Researcher: The target is an ATP-cone domain-containing protein from a Candidatus Woesearchaeota archaeon, possibly just one domain of it, and the binder is a nanobody.

Target sequence: MVKVIKRKGKIVAFSAAKIKRGVANSAKDAKLPVSVRKRLVRKIALPIIRSMRKRKLVRTSAIRKSILSKLNRQSKAAAQAWRKYERR

Starting nanobody: QVQLVETGGGLVQAGGSLRLSCVASGGISGFVSMGWFRQAPGKERDFVAGIVLDSGYPYYQDSVKGRFTISRDNAKNTVYLQMNSLKPEDTAVYYCKAQPLSYDDGESGGDVWGRGTLVTVSS

The predicted pose of the binder on its target:
């Protein structure tokens, strides 16, 4: 089982659903059509999930950097929405 | 029931070193990690360092990286924090925490905290 180190030192189980939902919500907040949102989840979230599942332990910061980098290349608006979502 | 007991705190001059110990009475079974947090007067309790118990993988807050080293001795149910190059801003009560695996960021059930040990770094 993949574990995630959070910024405040907490260890949590890796959640593919959180990554998919985060990318989808960022695309929705950026007013992108549903077909584009689904494509971004497939092109961005799924490869990241696949890569992280090969690890035993990952930092939240590494996951965040990977998502933001890929979003920025596909949609600046979605990347901006992702940054606001990360502020929580 | 598991209890955590910290030792090794004290008064030290800036540039000095201290080694903190945390013993888990009742053992370390059921925890994924142990670590150190600190609380300076008037501030929130902040993460310092942690260690994944099964692998021994250490992880640190950026401000202490390179100066502090966390380690473990599973046979003694003990985690250590070697603190070198101490600065006055390191002054705080240092708490040990043991954590089971969480499935949600908001979960905090099963965490165990020690009583704390005071570290004072004089200039």
């Amino acid at each position: 089982m993949v574990k995630v180190i959070k910024r405040k030192g907490k260890i949590v189980a890796f959640s593919a659903a959180k990554i998919k939902r985060g990318v989808a919500n960022s695309a929705k907040d950026a007013k992108l059509p549903v077909s584009v949102r689904k494509r971004l989840v497939r092109k961005i979230a799924l490869p990241i999930i696949r890569s992280m599942r090969k690890r035993k332990l990952v930092r939240t910061s590494a996951i965040r950097k990977s998502i933001l980098s890929k979003l920025n290349r596909q949609s600046k608006a979605a990347a901006q929405a992702w940054r606001k979502y990360e502020r929580r | 029931q598991v209890q955590l007991v910290e030792t090794g705190g004290g008064l030290v001059q800036a540039g000095g070193s201290l080694r903190l110990s945390c013993v888990a009475s009742g053992g370390i079974s059921g925890f994924v990690s142990m670590g150190w947090f600190r609380q300076a007067p008037g501030k929130e309790r902040d993460f310092v360092a942690g260690i994944v118990l099964d692998s021994g993988y250490p992880y640190y807050q950026d401000s202490v990286k390179g100066r502090f080293t966390i380690s473990r001795d599973n046979a003694k149910n003990t985690v250590y924090l070697q603190m070198n190059s101490l600065k006055p801003e390191d002054t705080a009560v240092y708490y040990c925490k043991a954590q089971p695996l969480s499935y949600d960021d908001g979960e905090s059930g099963g965490d165990v905290w020690g009583r704390g040990t005071l570290v004072t770094v004089s200039s």

Where do they meet?

Modeller: Mainly on the target's strands, where Ile5, Ile11 and Leu57 lie among lysines. The nanobody's CDR2 loop covers these hydrophobic residues, while CDR3 pairs with the backbone of target Ile11 and Ala13. Numbering is sequential along each chain, not an antibody scheme. All structures and binding effects here are computed rather than measured, and could be mistaken.

Researcher: Is G106R likely to hurt the interaction?

Modeller: Yes, it is predicted to hurt badly. Gly106 in CDR3 only grazes target Lys10, and with arginine no reliable pose emerges. Charge repulsion or lost loop flexibility might be responsible in this starting background.

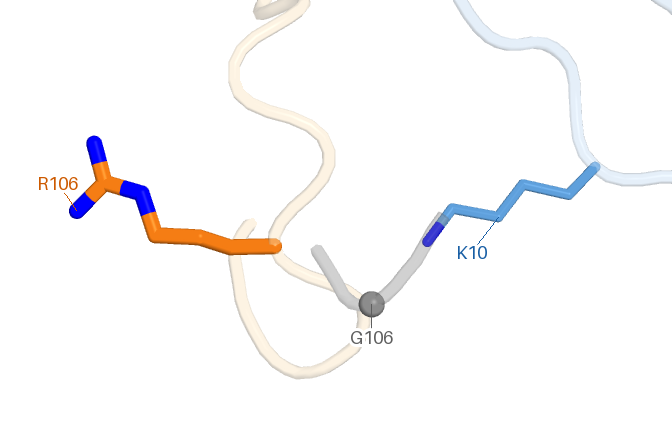
G106R beside target Lys10, with the old side chain gray, the new one orange and target residues blue. Dashes in these pictures mark polar contacts in a single prediction; a bond that most other predictions lack is treated as absent in the text.

Researcher: Is Y59S an upgrade over the running best?

Modeller: No, it's a steep predicted downgrade. Tyr59 in CDR2 rests against target Ile5, Gly9 and Ile11 and hydrogen-bonds to the Gly9 backbone. The variant has no convincing placement, probably because serine leaves that patch uncovered.

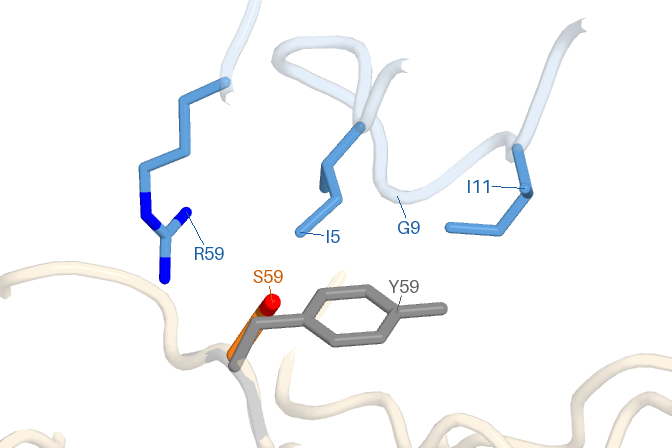
Y59S with target Ile5, Gly9, Ile11 and Arg59.

Researcher: Where does M34I+G109P land relative to the running best?

Modeller: Above it in predicted binding, so both replacements carry forward. Neither position 34 in CDR1 nor 109 in CDR3 steadily touches the target, before or after. Elsewhere, binder Asp54 gains a salt bridge to target Lys3, and binder Gln99 a hydrogen bond to the target's Gly9 backbone. The loops may be better arranged, though neither replacement can be credited alone.

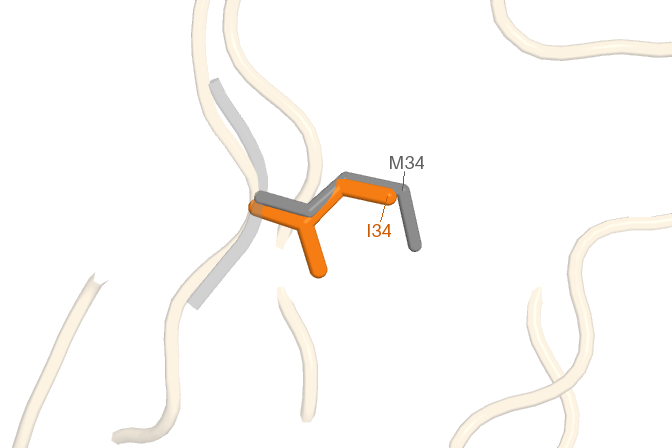
M34I, with no target residue near enough to draw.

Researcher: S33D+Y57R would impair recognition of the target. True?

Modeller: True, predicted recognition suffers severely. Binder Ser33 brushes target Ile11, while binder Tyr57 lies against target Ile5 and Leu57 and hydrogen-bonds to Arg59. Both replacements bring charge toward hydrophobic surface, which may explain why no dependable pose remains.

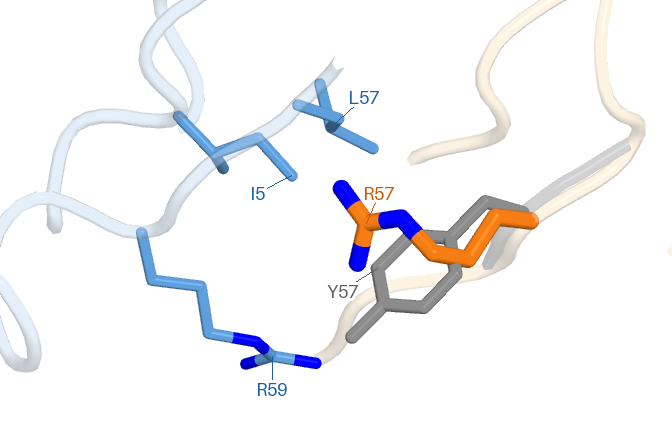
Y57R with target Ile5, Leu57 and Arg59.

Researcher: If Y59S+L101N were built, would it beat the running best?

Modeller: Probably not; it is predicted to fall far short, with no clear pose. Besides losing Tyr59, the binder gives up Leu101, which spans target Lys3, Ile11, Val12 and Ala13. Polar asparagine seems a poor substitute, but Y59S was already damaging alone.

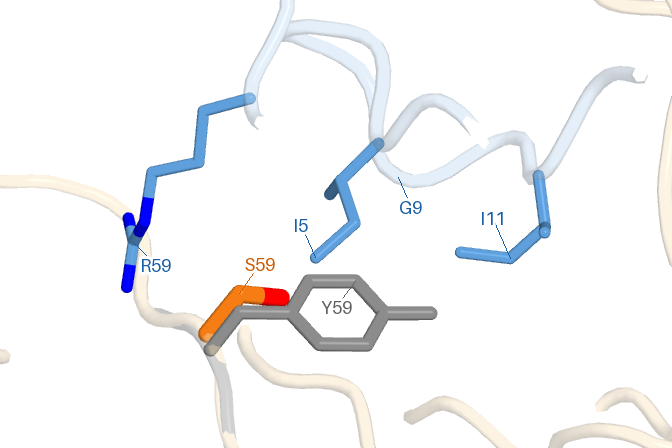
Y59S near target Ile5, Gly9, Ile11 and Arg59.

Researcher: Is L101Y+Y103V likely to hurt?

Modeller: Yes, the expected harm is large, and the placement becomes uncertain. Tyrosine may be too bulky where binder Leu101 meets target Ile11 and Val12. Valine may lack the reach of binder Tyr103 toward target Met1 and Ala13. Either could be responsible.

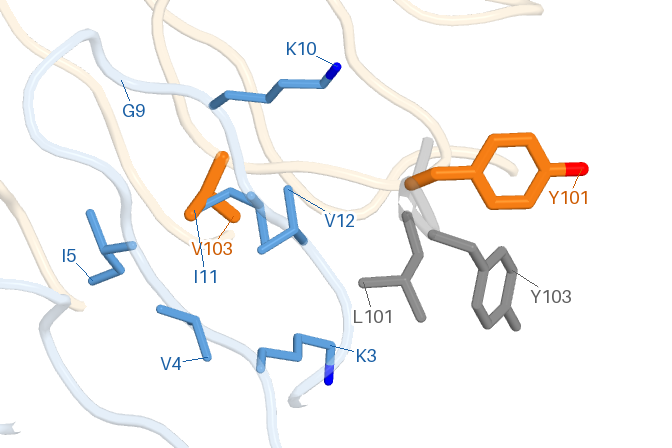
L101Y+Y103V with target residues including Lys3, Ile11 and Val12.

Researcher: Is V52L+G106R an upgrade?

Modeller: Yes, a predicted upgrade, and the new running best. Binder position 52 shifts from target Leu57 to Lys3, while position 106 trades a backbone hydrogen bond to target Lys10 for a glancing touch. Binder Phe47 gains target Ile5, and binder Ser55 and Tyr57 reach target Lys56. Meanwhile Tyr57 leaves target Ile5, and Tyr59 loses its packing and hydrogen bond with target Gly9.

So Arg106 is not always harmful. Leu52 or the earlier M34I+G109P may accommodate it, but the contacts don't say which.

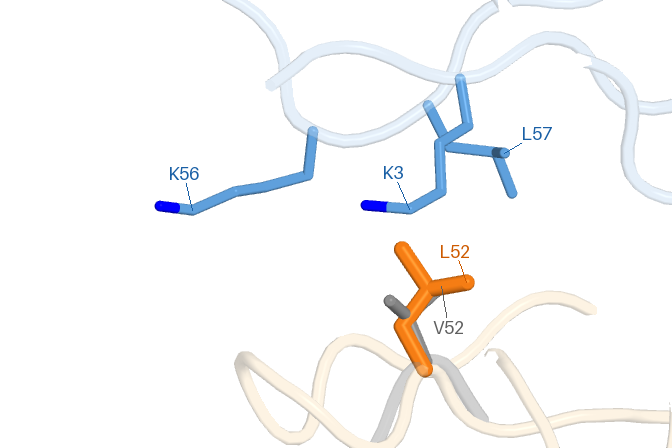
V52L with target Lys3, Lys56 and Leu57.

Researcher: Where does S102A land?

Modeller: On par in the predictions, so Ser102 stays. Alanine keeps the contact with target Val12 and the hydrogen bonds to Ile11 and Ala13, which join backbone to backbone and need no hydroxyl. Binder Leu52 leaves target Lys3 at no evident cost.

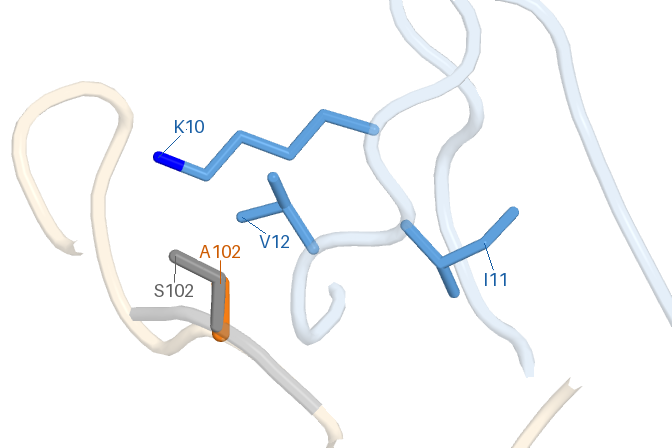
S102A with target Lys10, Ile11 and Val12.

Researcher: Y57F+Y59N would impair recognition. True?

Modeller: True, the modelled loss is large, with no trustworthy pose. Binder Tyr57 now contacts target Lys56 and Leu57, and binder Tyr59 covers target Ile5, Ile11 and Leu57. Phenylalanine keeps a ring and asparagine doesn't, making Y59N the likelier cause.

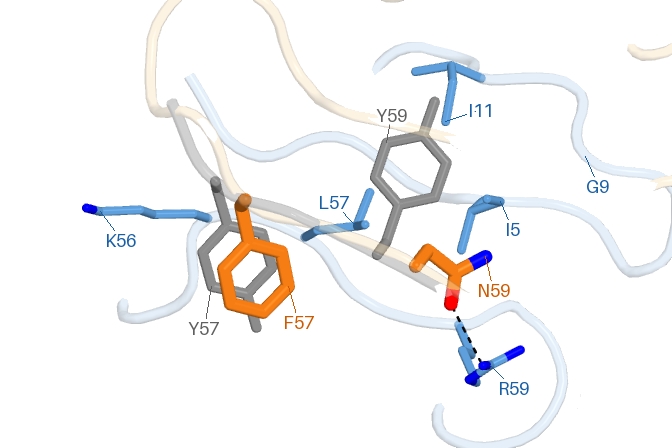
Y57F+Y59N with target residues including Ile5, Ile11, Lys56 and Leu57.

Researcher: Would Y59Q+E107G, if built, beat the running best?

Modeller: Probably not; its computed binding is far poorer and its placement unresolved. Binder Glu107 only skims target Lys10. Glycine might loosen CDR3, but the stronger suspect is polar glutamine replacing the ring over the target's isoleucines.

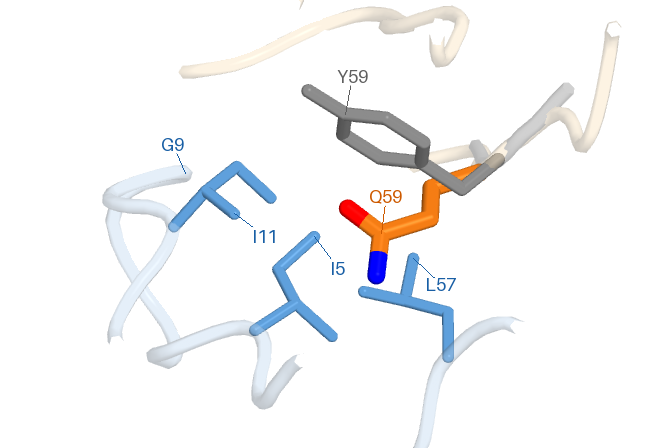
Y59Q with target Ile5, Gly9, Ile11 and Leu57.

Researcher: Is S102Y likely to hurt?

Modeller: No, the predicted interaction stays about the same, and the replacement isn't kept. Tyrosine leans on target Lys10 instead of Val12, retaining the backbone pairing with Ala13 but not Ile11. Other contacts go too, including binder Val32 with target Ile11. The new packing may offset those losses.

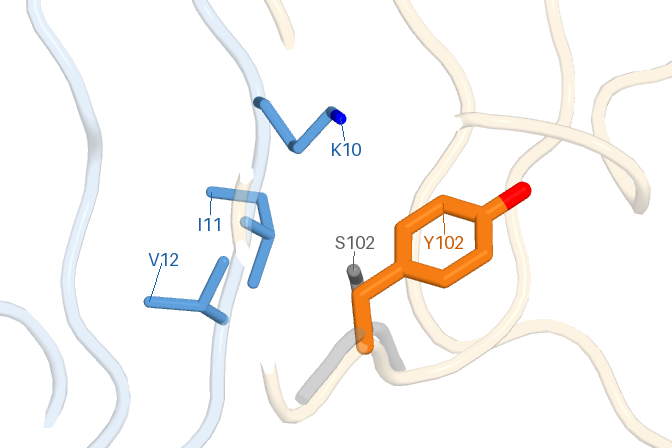
S102Y with target Lys10, Ile11 and Val12.

Researcher: Is S33D alone an upgrade?

Modeller: No, it's a major predicted downgrade, leaving no credible pose even without Y57R. Binder Ser33 hardly touches target Ile11, so lost contact explains little. Aspartate may be costly to shield from water there, however many lysines the target carries.

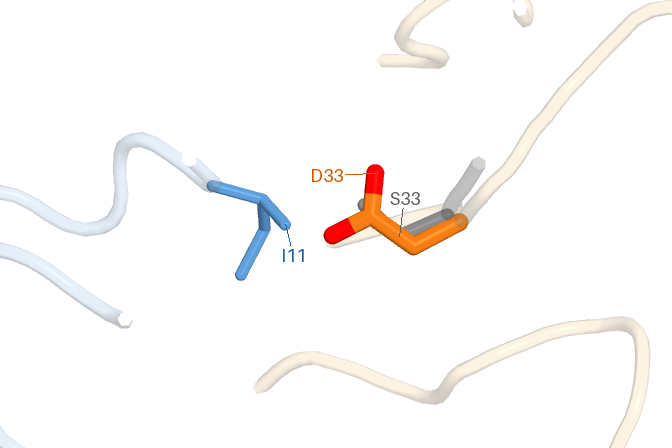
S33D beside target Ile11.

Researcher: Where does D104G land?

Modeller: Level with the running best, as modelled, so Asp104 stays. Its backbone hydrogen bond to target Lys10 gives way to a faint contact with Val12, suggesting that bond is dispensable.

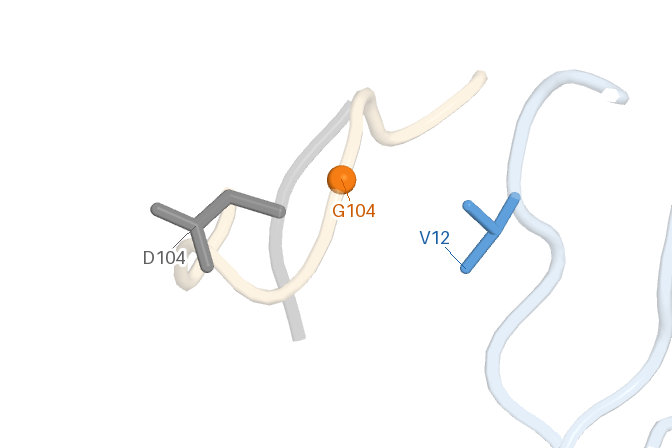
D104G beside target Val12.

Researcher: Y59G+Y103W would impair recognition. True?

Modeller: True, the prediction is far worse, with no settled pose. Glycine leaves no side chain to cover target Ile5, Ile11 and Leu57. That could suffice, so the effect of enlarging binder Tyr103 beside target Ala13 is unknown.

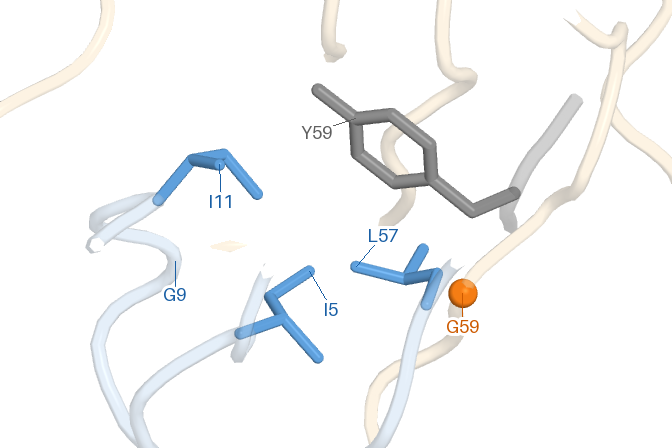
Y59G with target Ile5, Gly9, Ile11 and Leu57.

Researcher: Assuming V32W+Y57W were built, would it beat the running best?

Modeller: Probably not; it is expected to trail far behind and cannot be placed reliably. Binder Val32 fits against target Lys3 and Ile11, and binder Tyr57 against target Lys56 and Leu57. Tryptophan could crowd either spot.

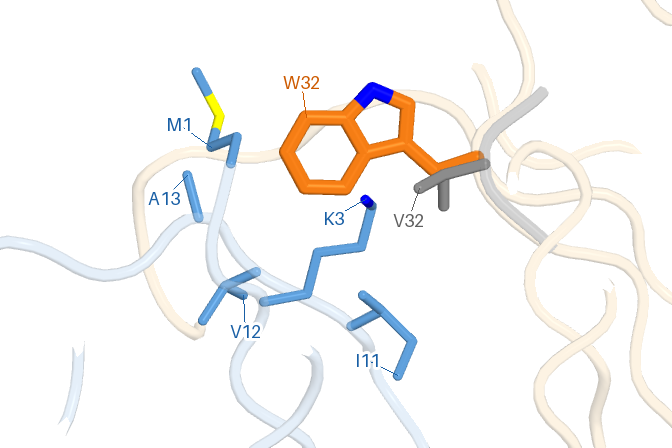
V32W with target Met1, Lys3, Ile11, Val12 and Ala13.

Researcher: Is V32S+S108N likely to hurt?

Modeller: Yes, predicted binding drops sharply. Binder Ser32 barely reaches target Lys3 and Ile11, where valine sat snugly. Binder Leu101 also loses target Ile11 and Val12, although binder Leu52 picks up Ile11. Position 108 grazes target Lys10 either way, which points toward V32S without isolating it.

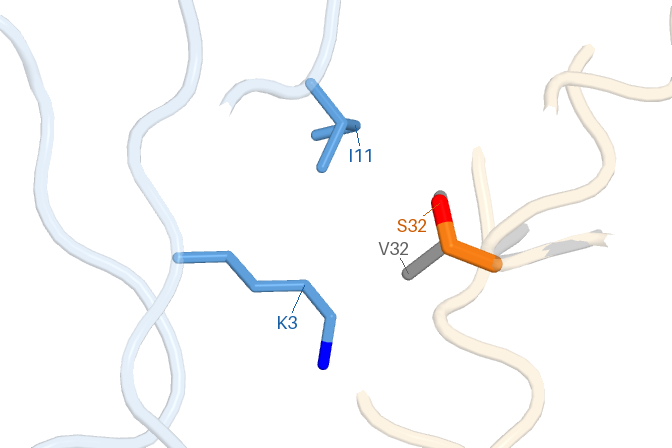
V32S with target Lys3 and Ile11.

Researcher: Is E107P an upgrade?

Modeller: Yes, it's a computed upgrade and becomes the running best. Binder Glu107 only brushes target Lys10, proline makes no lasting contact, and binder Leu52 loses target Lys3. Those changes don't explain the gain; proline may stiffen CDR3 in a useful shape.

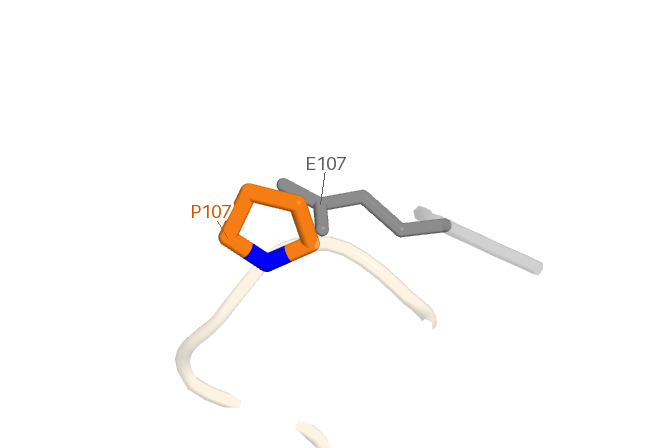
E107P, with no target residue near enough to draw.

Researcher: Where does Y59R land?

Modeller: Far below the running best in predicted binding, without a reliable pose. Arginine is large but probably cannot replace an aromatic face over target Ile5, Ile11 and Leu57, and it brings positive charge to an already basic surface.

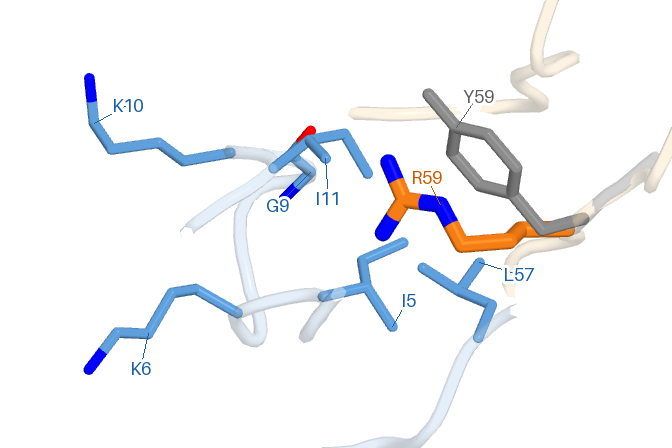
Y59R with target residues including Ile5, Lys6, Ile11 and Leu57.

Researcher: Which design is best overall?

Modeller: The one carrying M34I+V52L+G106R+E107P+G109P. Its predicted binding is far better than the starting nanobody's, with moderate confidence in the interface.

Final sequence: QVQLVETGGGLVQAGGSLRLSCVASGGISGFVSIGWFRQAPGKERDFVAGILLDSGYPYYQDSVKGRFTISRDNAKNTVYLQMNSLKPEDTAVYYCKAQPLSYDDRPSPGDVWGRGTLVTVSS

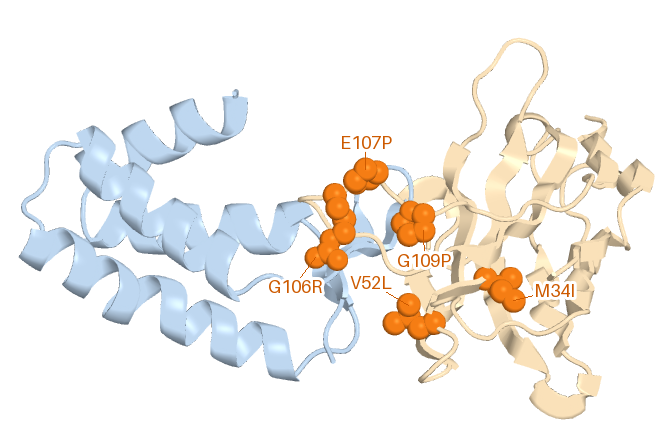
The final complex, with the target pale blue, the binder pale orange and side chains that differ from the start as orange spheres.

Researcher: What does this target want from a binder?

Modeller: The predictions favor hydrophobic cover for target Ile5, Ile11 and Leu57. Binder Tyr59 is the clearest case: every small, polar or charged replacement fares badly, though other aromatics are untested. Binder Val32, Phe47, Leu52, Tyr57 and Leu101 complete that cover, and paired replacements suggest keeping 32 and 101 aliphatic and moderate in size.

Binder Gln99 and position 102 hydrogen-bond to the target's backbone, with serine, alanine or tyrosine tolerated at 102. In the final model, binder aspartates meet the surrounding positive charges: Asp54 with target Lys3, Asp62 with target Arg59, and Asp104, replaceable earlier, with target Lys6 and Lys18.

The predictions also favor proline at binder position 107, clear of the target, and at 109 together with Ile34, while Arg106 depends on its background. They disfavor aspartate at 33, paired tryptophans at 32 and 57, and above all losing the ring at 59.